# Designing an antibody Fv against a Pseudomonas Arm DNA-binding domain-containing protein

Target sequence: MGTRMPLTALQVKNAAPRERDYGLADGGGLFLWIRAAGGKSWRFRFRLDAKQSHISLGTVDKVTLAQARGGCARFRRRLLRSYYQ

Starting Fv, with heavy and light chains each numbered sequentially: VH: DVQLQESGPSLVKPSQTLSLTCSVTGDSDSVFQLSWIRKFPGNRLEYMGYVVGSELLHYNPSLKSRISITRDTSKNQYYLDLNSVTTEDTATYYCANVLQVYWGQGTLVTVSA VL: DIVLTQSPATLSVTPGNSVSLSCRASQSVSNYLHWYQQKSHESPRLLIKAASTRMSGIPSRFSGSGSGTDFTLSINSVETEDFGMYFCQQTYSRSRTFGGGTKLEIK

Here is the predicted structure of the unmutated complex.
């Protein structure tokens, strides 16, 4: 979309639940998903053929921001290489 | 390189559940994606479904009431369960990555009384 | 479901001659149409992805064309190793489907 500043570890820690679930983008398809009931997880948005899709990369208590970025990059590389090579 | 290997029984009785395992080796990143395809006698291929990550699932509508595709992230394994089989489920079963570049060797499952 | 109709069902050819295999979709699949080869007792092999992109390691005598509903796999100067089954598959829909196949056999 437009340029956005990447998340900081502090922003991840301090993201609070709201009335509805919401997401905060990190870039490259990675975003933090915050559930209204509480709980935070990493999601990666991508296209599979003609469809936009997303997957969970784990919860913030098990997966750090750096690990989520690494996981996202590895997943993107493997999926896209297999499809477009 | 990614390597895929199907395993499970070669003979299943009607009304039972057909259960297969796909073991993935050679690239840990590939643990996030897998699909199942089967080939019937007579050379007809059917896409059964896929999983990407832990929660992005799609099942062939014709199988949706009977099929389950799951994974065990600790073992780098994926599972196919097909309930209430009949002789019409006799086929060679393949696992493949979602983009179908890498395929297992296939395993023949016969459904017979 | 999107139905893919392959024709002819069987194609007999003398090695050295060229052939074209047809795949027609019941509705547009854009370029999300892929071609596979399967020889006896082997797993399918992806030849062409996205209608026209040849996979690494696939001989240049294989080529794909078409978009929307009408697709063609062409094999120039068929070699004896090319005999077997050929399938098209669409991935435009998540309910992916295969065509019924064309058997390429020696004349």
């Amino acid at each position: 979309m437009g340029t956005r500043m990447p998340l900081t570890a502090l922003q991840v820690k301090n993201a609070a639940p709201r009335e509805r679930d919401y997401g905060l983008a990190d870039g490259g398809g990675l975003f933090l998903w915050i559930r209204a009931a509480g709980g935070k997880s990493w999601r990666f948005r991508f296209r599979l053929d003609a469809k936009q899709s997303h997957i969970s990369l784990g919860t913030v208590d098990k997966v750090t921001l750096a690990q989520a970025r690494g996981g996202c990059a590895r997943f993107r590389r493997r999926l896209l290489r297999s499809y477009y090579q | 390189d990614v390597q895929l290997q199907e395993s499970g029984p070669s003979l299943v009785k009607p009304s039972q559940t057909l259960s297969l395992t796909c073991s993935v080796t050679g690239d840990s990143d590939s643990v996030f994606q897998l699909s199942w395809i089967r080939k019937f006698p007579g050379n007809r291929l059917e896409y059964m479904g896929y999983v990407v990550g832990s929660e992005l699932l799609h099942y062939n509508p014709s199988l949706k009431s009977r099929i389950s595709i799951t994974r065990d992230t600790s073992k780098n394994q994926y599972y196919l369960d097909l309930n209430s089989v009949t002789t019409e489920d006799t086929a060679t079963y393949y696992c493949a990555n979602v983009l179908q570049v890498y395929w297992g060797q296939g395993t023949l499952v016969t459904v017979s009384a | 479901d999107i139905v893919l109709t392959q024709s002819p069902a069987t194609l007999s050819v003398t090695p050295g001659n060229s052939v074209s295999l047809s795949c027609r979709a019941s509705q547009s699949v854009s370029n999300y149409l892929h071609w596979y080869q399967q020889k006896s007792h082997e797993s399918p092999r992806l030849l062409i992805k996205a209608a026209s992109t040849r996979m690494s390691g696939i001989p240049s005598r294989f080529s794909g064309s078409g978009s929307g509903t009408d697709f063609t796999l062409s094999i120039n100067s068929v070699e004896t190793e090319d005999f077997g089954m050929y399938f098209c598959q669409q991935t435009y829909s998540r309910s992916r489907t295969f065509g019924g196949g064309t058997k390429l056999e020696i004349k």

All structures and binding effects here come from computation rather than measurement.

## Round 1

What happens when light Y32K in CDR-L1 joins light Y92I in CDR-L3?

Prediction: The variant is a poorer predicted binder. Two aromatic rings give way to a positive charge and a branched hydrocarbon. Neither the variant nor the starting design docks reliably, so contacts cannot explain the difference.

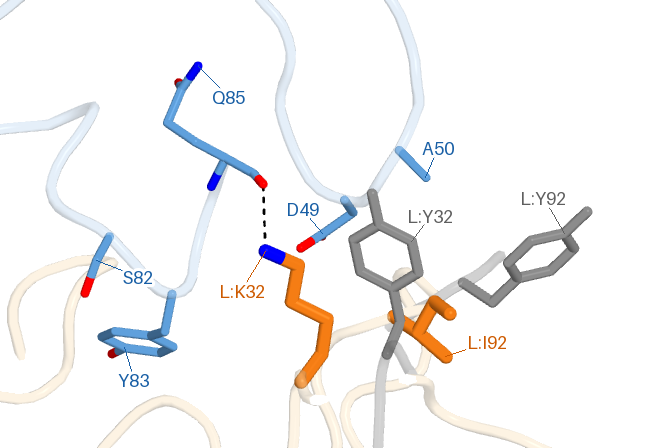
Light Y32K and Y92I with target Asp49, Ala50 and Tyr83, showing old side chains in gray, new ones in orange and the target in blue. These views use one predicted model apiece and draw its polar contacts as dashes; the text goes by what most predictions agree on, which may be fewer bonds.

## Round 2

How does the framework mutation light K49T fare?

Prediction: Predicted binding is essentially unchanged. A small, neutral threonine replaces a long, positive lysine, and the Fv's placement remains uncertain. The starting design stays as the parent sequence.

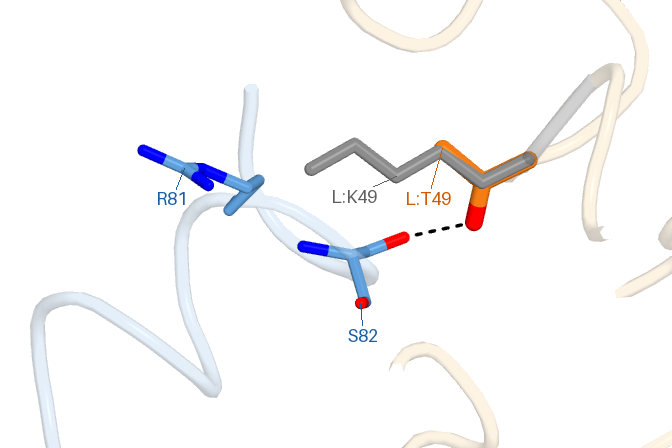
Light K49T with target Arg81 and Ser82, the old binder overlaid on the new pose.

## Round 3

What do light Y92E and R94G do together in CDR-L3?

Prediction: The pair is predicted to be damaging. The loop becomes more negative and probably more flexible, but without a trustworthy pose neither effect can be tied to the result.

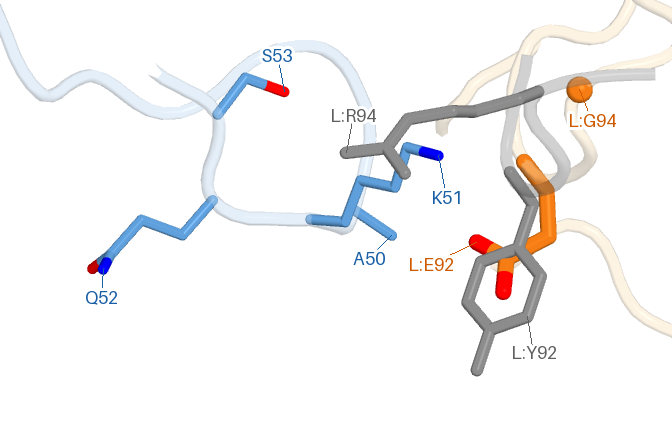
Light Y92E and R94G with target Ala50, Lys51, Gln52 and Ser53.

## Round 4

What is the effect of heavy E55Y in CDR-H2?

Prediction: It is predicted to be tolerated, with no clear gain. Trading an acid for an aromatic ring leaves the docking unresolved, and the parent sequence keeps heavy Glu55.

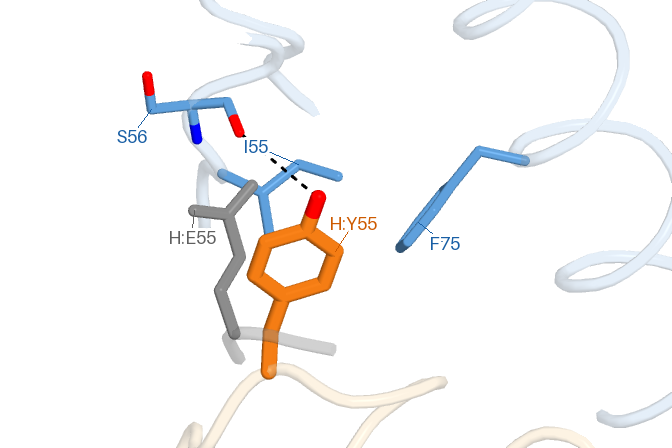
Heavy E55Y with target Ile55, Ser56 and Phe75, the old binder superimposed on the new pose.

## Round 5

What follows from light R94T in CDR-L3?

Prediction: Predicted binding stays about level, and the mutation is not kept. Since neither version settles on the target, this says little about how a docked Fv would use the arginine's charge and reach.

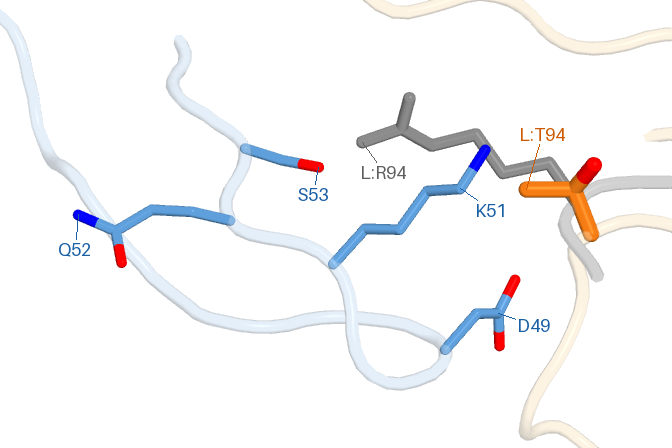
Light R94T with target Asp49, Lys51, Gln52 and Ser53.

## Round 6

How do heavy N97Y in CDR-H3 and light Y32T in CDR-L1 combine?

Prediction: This Fv is expected to be a weaker binder. One loop gains a ring and another loses one, with no dependable structure to show which matters.

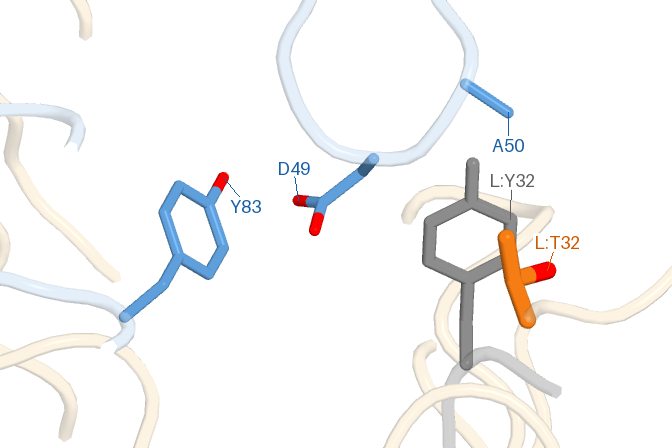
Light Y32T with target Asp49, Ala50 and Tyr83.

## Round 7

What does heavy Y50W do in CDR-H2?

Prediction: Predicted binding is about the same. The larger aromatic side chain brings no well-defined pose, so heavy Tyr50 stays.

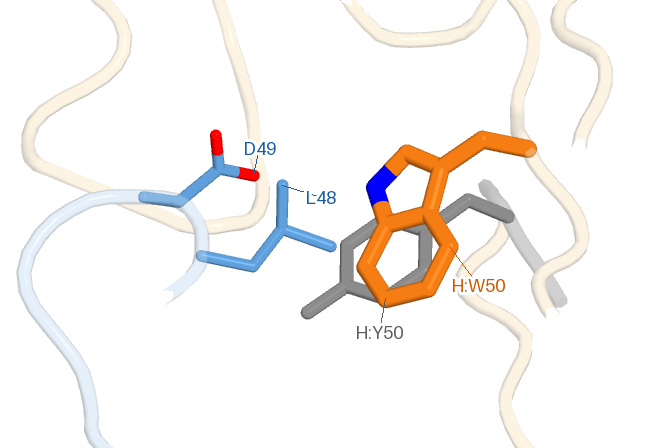
Heavy Y50W with target Leu48 and Asp49.

## Round 8

What results from pairing light K49H in the framework with light R96E in CDR-L3?

Prediction: Predicted binding is reduced. One positive charge is largely removed and another reversed, but the docking is too uncertain to reveal a cause. The parent sequence is still the starting design.

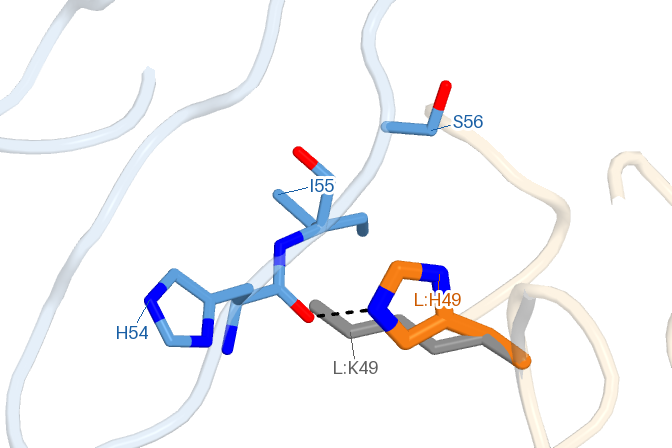
Light K49H with target His54, Ile55 and Ser56, the old binder placed on the new pose.

## Round 9

How does heavy L99A in CDR-H3 affect the design?

Prediction: The variant is a better predicted binder. The Fv now takes up a credible pose, with heavy Ala99 resting against Tyr83 on a target helix. Alanine offers only a methyl group, which may let the loop approach the ring where leucine was too bulky. That is an inference, since there is no reliable leucine pose to compare. L99A enters the parent sequence.

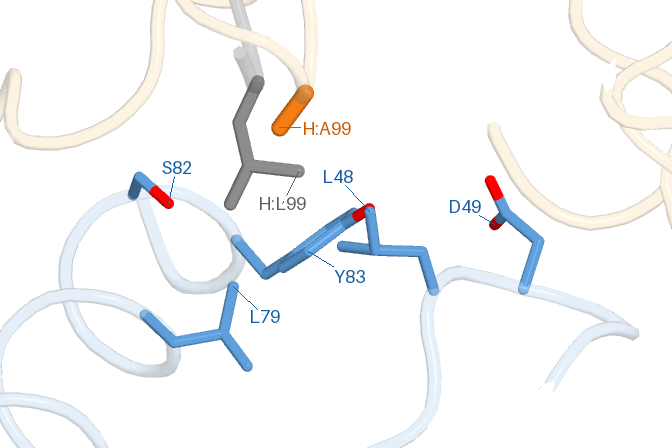
Heavy L99A with target Leu48, Leu79, Ser82 and Tyr83.

## Round 10

What does light Y32L do in CDR-L1?

Prediction: The modelled interface deteriorates. In the parent sequence, light Tyr32 hydrogen-bonds to target Arg47 and the backbone of target Asp49, while lying against target Asp49 and Ala50. With leucine, the pose becomes uncertain again.

Tyrosine's flat ring and polar tip probably suit this target loop in a way a branched hydrocarbon cannot. The lysine and threonine variants also did worse, although each carried a second mutation.

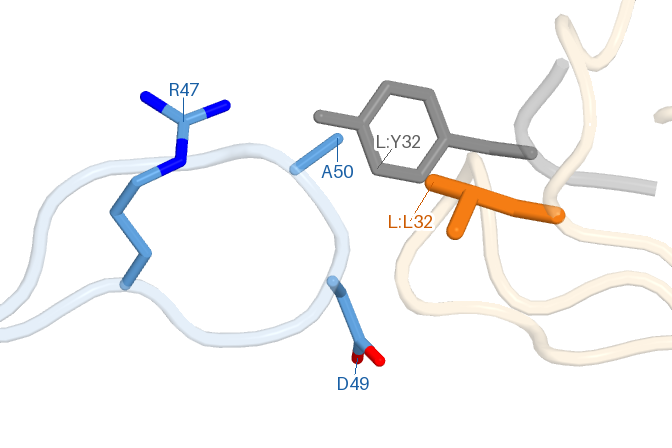
Light Y32L with target Arg47, Asp49 and Ala50.

## Round 11

What happens with heavy D29E and F32N, both in CDR-H1?

Prediction: The resulting Fv is a poorer predicted binder and no longer docks convincingly. Heavy Phe32 had packed against target Phe75 and Arg78, whereas heavy Asp29 only grazed target Arg78 and Arg81. Replacing the ring with a small amide seems more disruptive than lengthening the acid, but the pair cannot separate them.

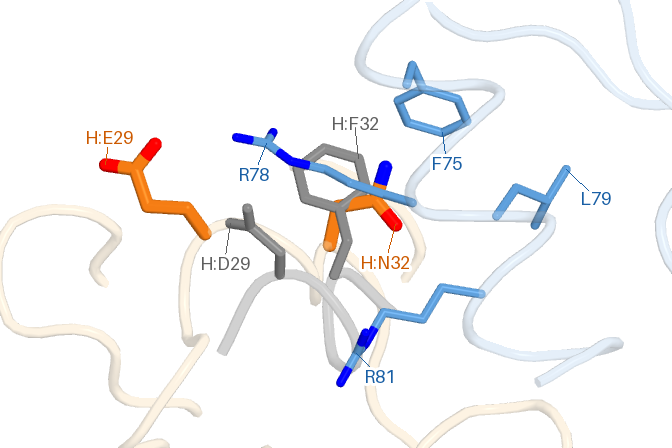
Heavy D29E and F32N with target Phe75, Arg78, Leu79 and Arg81.

## Round 12

How do light R94Q and R96H fare together in CDR-L3?

Prediction: Predicted binding is reduced. Light Arg94 had lain against target Lys51 and hydrogen-bonded to the backbone of target Gln52, while light Arg96 formed a salt bridge with target Asp49. Glutamine and histidine are shorter and mostly uncharged, which could explain why the variant has no reliable pose. Their separate effects are unknown.

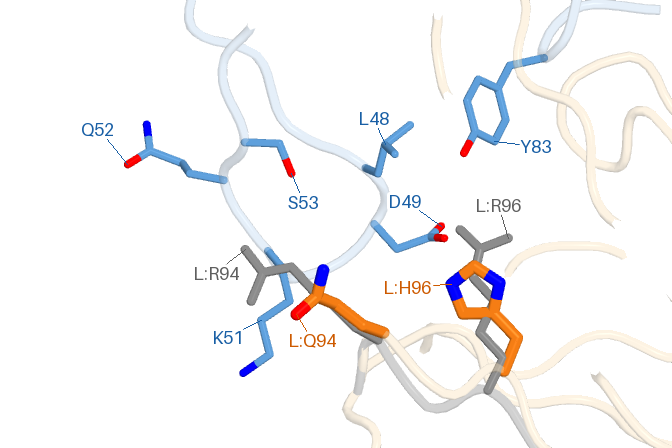
Light R94Q and R96H with target Asp49, Lys51 and Gln52, the variant overlaid on the earlier design's pose.

## Round 13

What comes of light Y92H and S93P in CDR-L3?

Prediction: A weaker binder is expected. Light Tyr92 had covered target Ala50, and light Ser93 just brushed target Lys51. The variant's placement is unclear. Histidine offers a smaller, more polar ring and proline restricts the backbone, so either might upset the loop's fit. The parent sequence still carries only L99A.

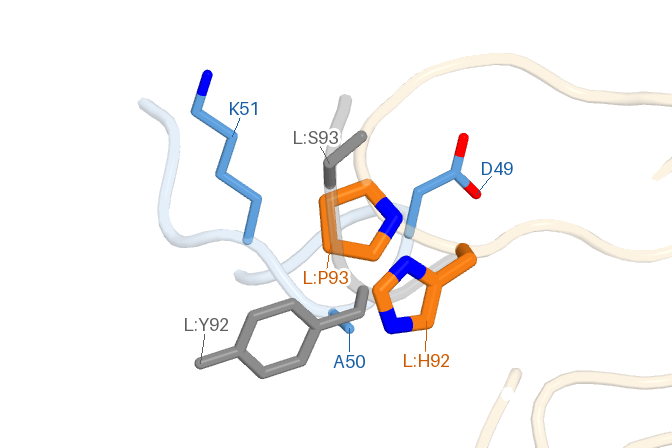
Light Y92H and S93P with target Asp49, Ala50 and Lys51.

## Round 14

What do heavy Q33L in CDR-H1 and heavy Q100L in CDR-H3 do together?

Prediction: The pair is predicted to be advantageous, and both join the parent sequence. Heavy Gln33 had hydrogen-bonded to target Ser82. Leucine instead packs against target Leu48, Leu79 and Ser82, with a backbone hydrogen bond to that serine. Heavy position 100 makes no lasting target contact before or after. Covering the target's leucines is a plausible source of the gain, though Q33L is not tested alone.

The surroundings shift too. Heavy Phe32 gains a backbone hydrogen bond to target Ser82, heavy Glu55 meets target Ile55, and heavy Leu57 takes over from heavy Leu56 against target Phe46. Heavy Tyr50 leaves target Leu48, and light Tyr32 loses its bond to target Arg47.

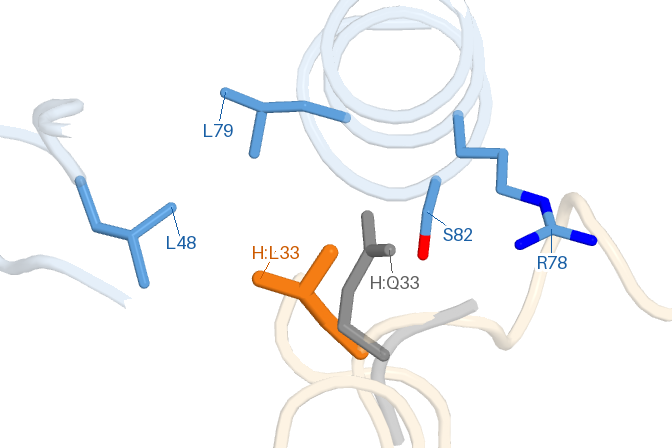
Heavy Q33L with target Leu48, Leu79 and Ser82.

## Round 15

What is the effect of heavy F32Q in CDR-H1?

Prediction: The modelled interface deteriorates. Glutamine still lies against target Arg78, but loses phenylalanine's packing on target Phe75 and the backbone hydrogen bond to target Ser82. Neighbouring heavy Leu33 loses its own bond to Ser82 and its contact with target Leu48. Gains elsewhere, including a salt bridge from light Arg96 to target Asp49, do not compensate.

Together with the asparagine variant in round 11, this suggests that an amide cannot seat CDR-H1 against the helix as the ring does.

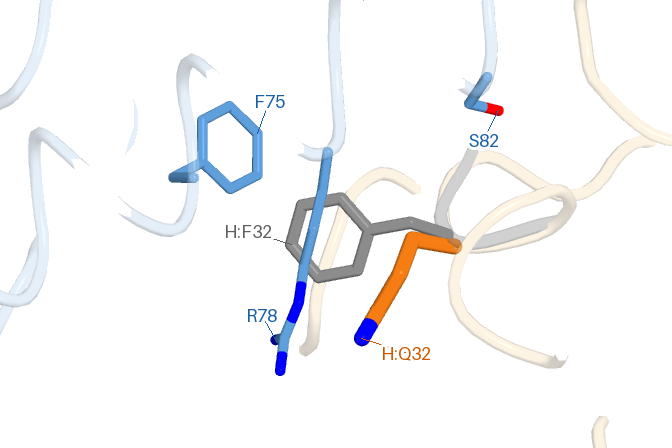
Heavy F32Q with target Phe75, Arg78 and Ser82.

## Round 16

How does the design respond to heavy D29R in CDR-H1 with light R96G in CDR-L3?

Prediction: The combination is predicted to be damaging. Heavy Asp29 had packed against target Arg78 and Arg81, forming a salt bridge with Arg78. Arginine loses that bridge and puts a positive charge beside Arg81. Meanwhile, light Arg96 had packed on and hydrogen-bonded to target Tyr83, and glycine keeps neither contact. Charge repulsion and the missing side chain may both contribute.

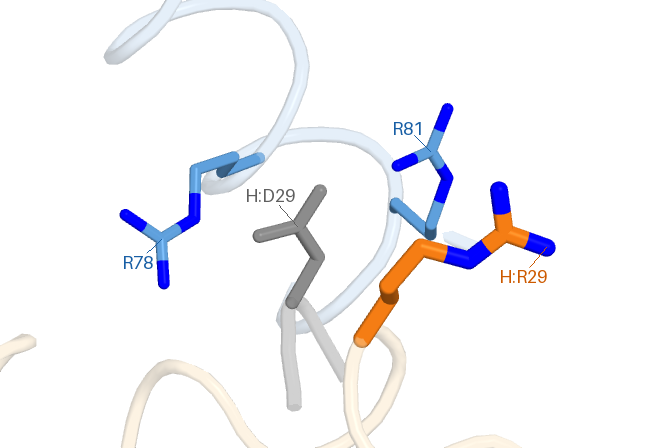
Heavy D29R with target Arg78 and Arg81.

## Round 17

What follows from heavy V52L and L56V in CDR-H2?

Prediction: Predicted binding is improved, and both mutations are carried forward. Heavy Val52 touched only target Phe75, whereas leucine, one carbon larger, also reaches target Phe46 and Ile55. Heavy position 56 has no persistent target contact with either residue. Light Arg96 also regains its salt bridge with target Asp49.

Fuller coverage of the nonpolar patch is the likeliest explanation, although L56V could help indirectly.

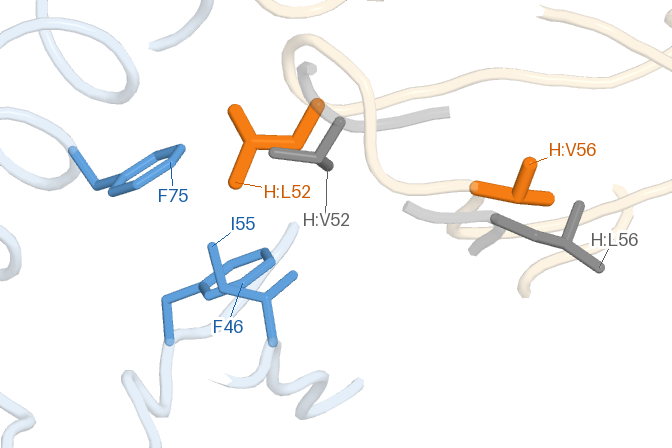
Heavy V52L and L56V with target Phe46, Ile55 and Phe75.

## Round 18

What happens when heavy S30T in CDR-H1 accompanies heavy L52Q in CDR-H2?

Prediction: This variant is expected to be a weaker binder. Heavy Gln52 keeps target Phe75 but loses Phe46 and Ile55. Heavy Thr30 only skims target Ser82, where serine had a backbone hydrogen bond, and heavy Phe32 and Leu33 lose their bonds to Ser82 as well. New contacts, including heavy Phe32 with target Leu79, fall short of offsetting this.

A polar amide probably suits the greasy patch poorly, but threonine's extra methyl may also disturb CDR-H1.

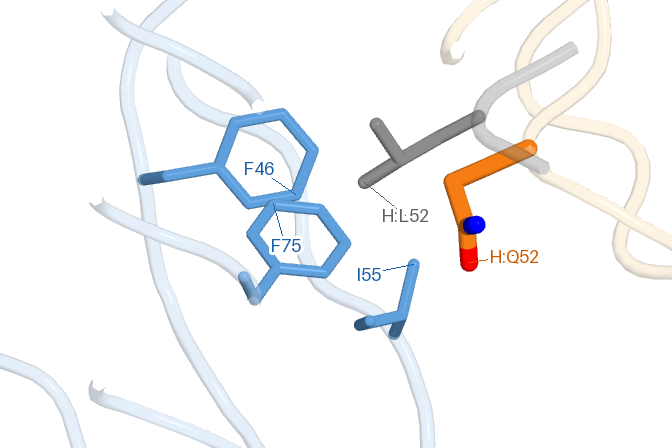
Heavy L52Q with target Phe46, Ile55 and Phe75.

## The resulting design

The best design is the parent sequence from round 17, carrying heavy Q33L, V52L, L56V, L99A and Q100L with an unchanged light chain. It is a far better predicted binder than the start, though confidence in its modelled interface is only moderate.

Final sequence: VH: DVQLQESGPSLVKPSQTLSLTCSVTGDSDSVFLLSWIRKFPGNRLEYMGYVLGSEVLHYNPSLKSRISITRDTSKNQYYLDLNSVTTEDTATYYCANVALVYWGQGTLVTVSA VL: DIVLTQSPATLSVTPGNSVSLSCRASQSVSNYLHWYQQKSHESPRLLIKAASTRMSGIPSRFSGSGSGTDFTLSINSVETEDFGMYFCQQTYSRSRTFGGGTKLEIK

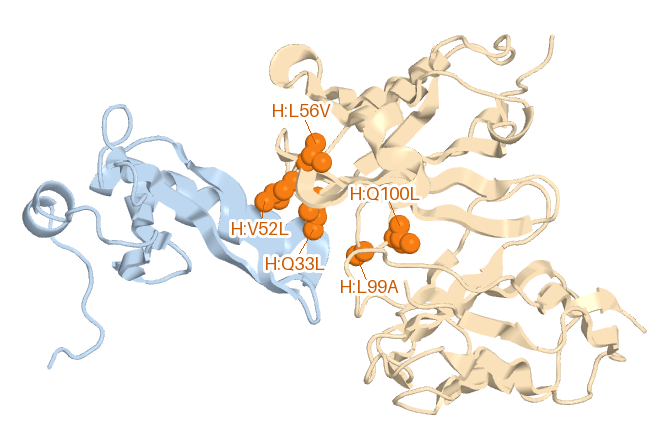
The whole final complex, with the target in pale blue, the binder in pale orange and side chains that differ from the start as orange spheres.

## What the target wants from a binder

The predictions favor nonpolar side chains over the patch where the target's helix meets its strands. Heavy Leu52 covers target Phe46, Ile55 and Phe75, helped by heavy Leu57 on Phe46. Heavy Phe32 supplies a ring for target Phe75 and Arg78, and heavy Leu33 packs on target Leu48 and Tyr83. Small is favored at heavy position 99, where alanine joins heavy Val98 against target Tyr83.

Around this patch, the models favor matched charges and hydrogen bonds. Heavy Asp27 and Asp29 pair with target Arg81 and Arg78, respectively, and heavy Ser30, Phe32, Leu33 and Asn97 hydrogen-bond with target Ser82. Light Tyr32 and Tyr92 cover the target loop at Asp49 and Ala50. Light Arg94 reaches target Lys51 and Gln52, while light Arg96 links target Asp49 and Tyr83.

The clearest substitutions to avoid, each predicted to be damaging alone, are glutamine at heavy 32 and leucine at light 32. Paired mutations also argue, less firmly, against a positive charge at heavy 29, a polar residue at heavy 52, and replacing light Tyr92 or Arg96.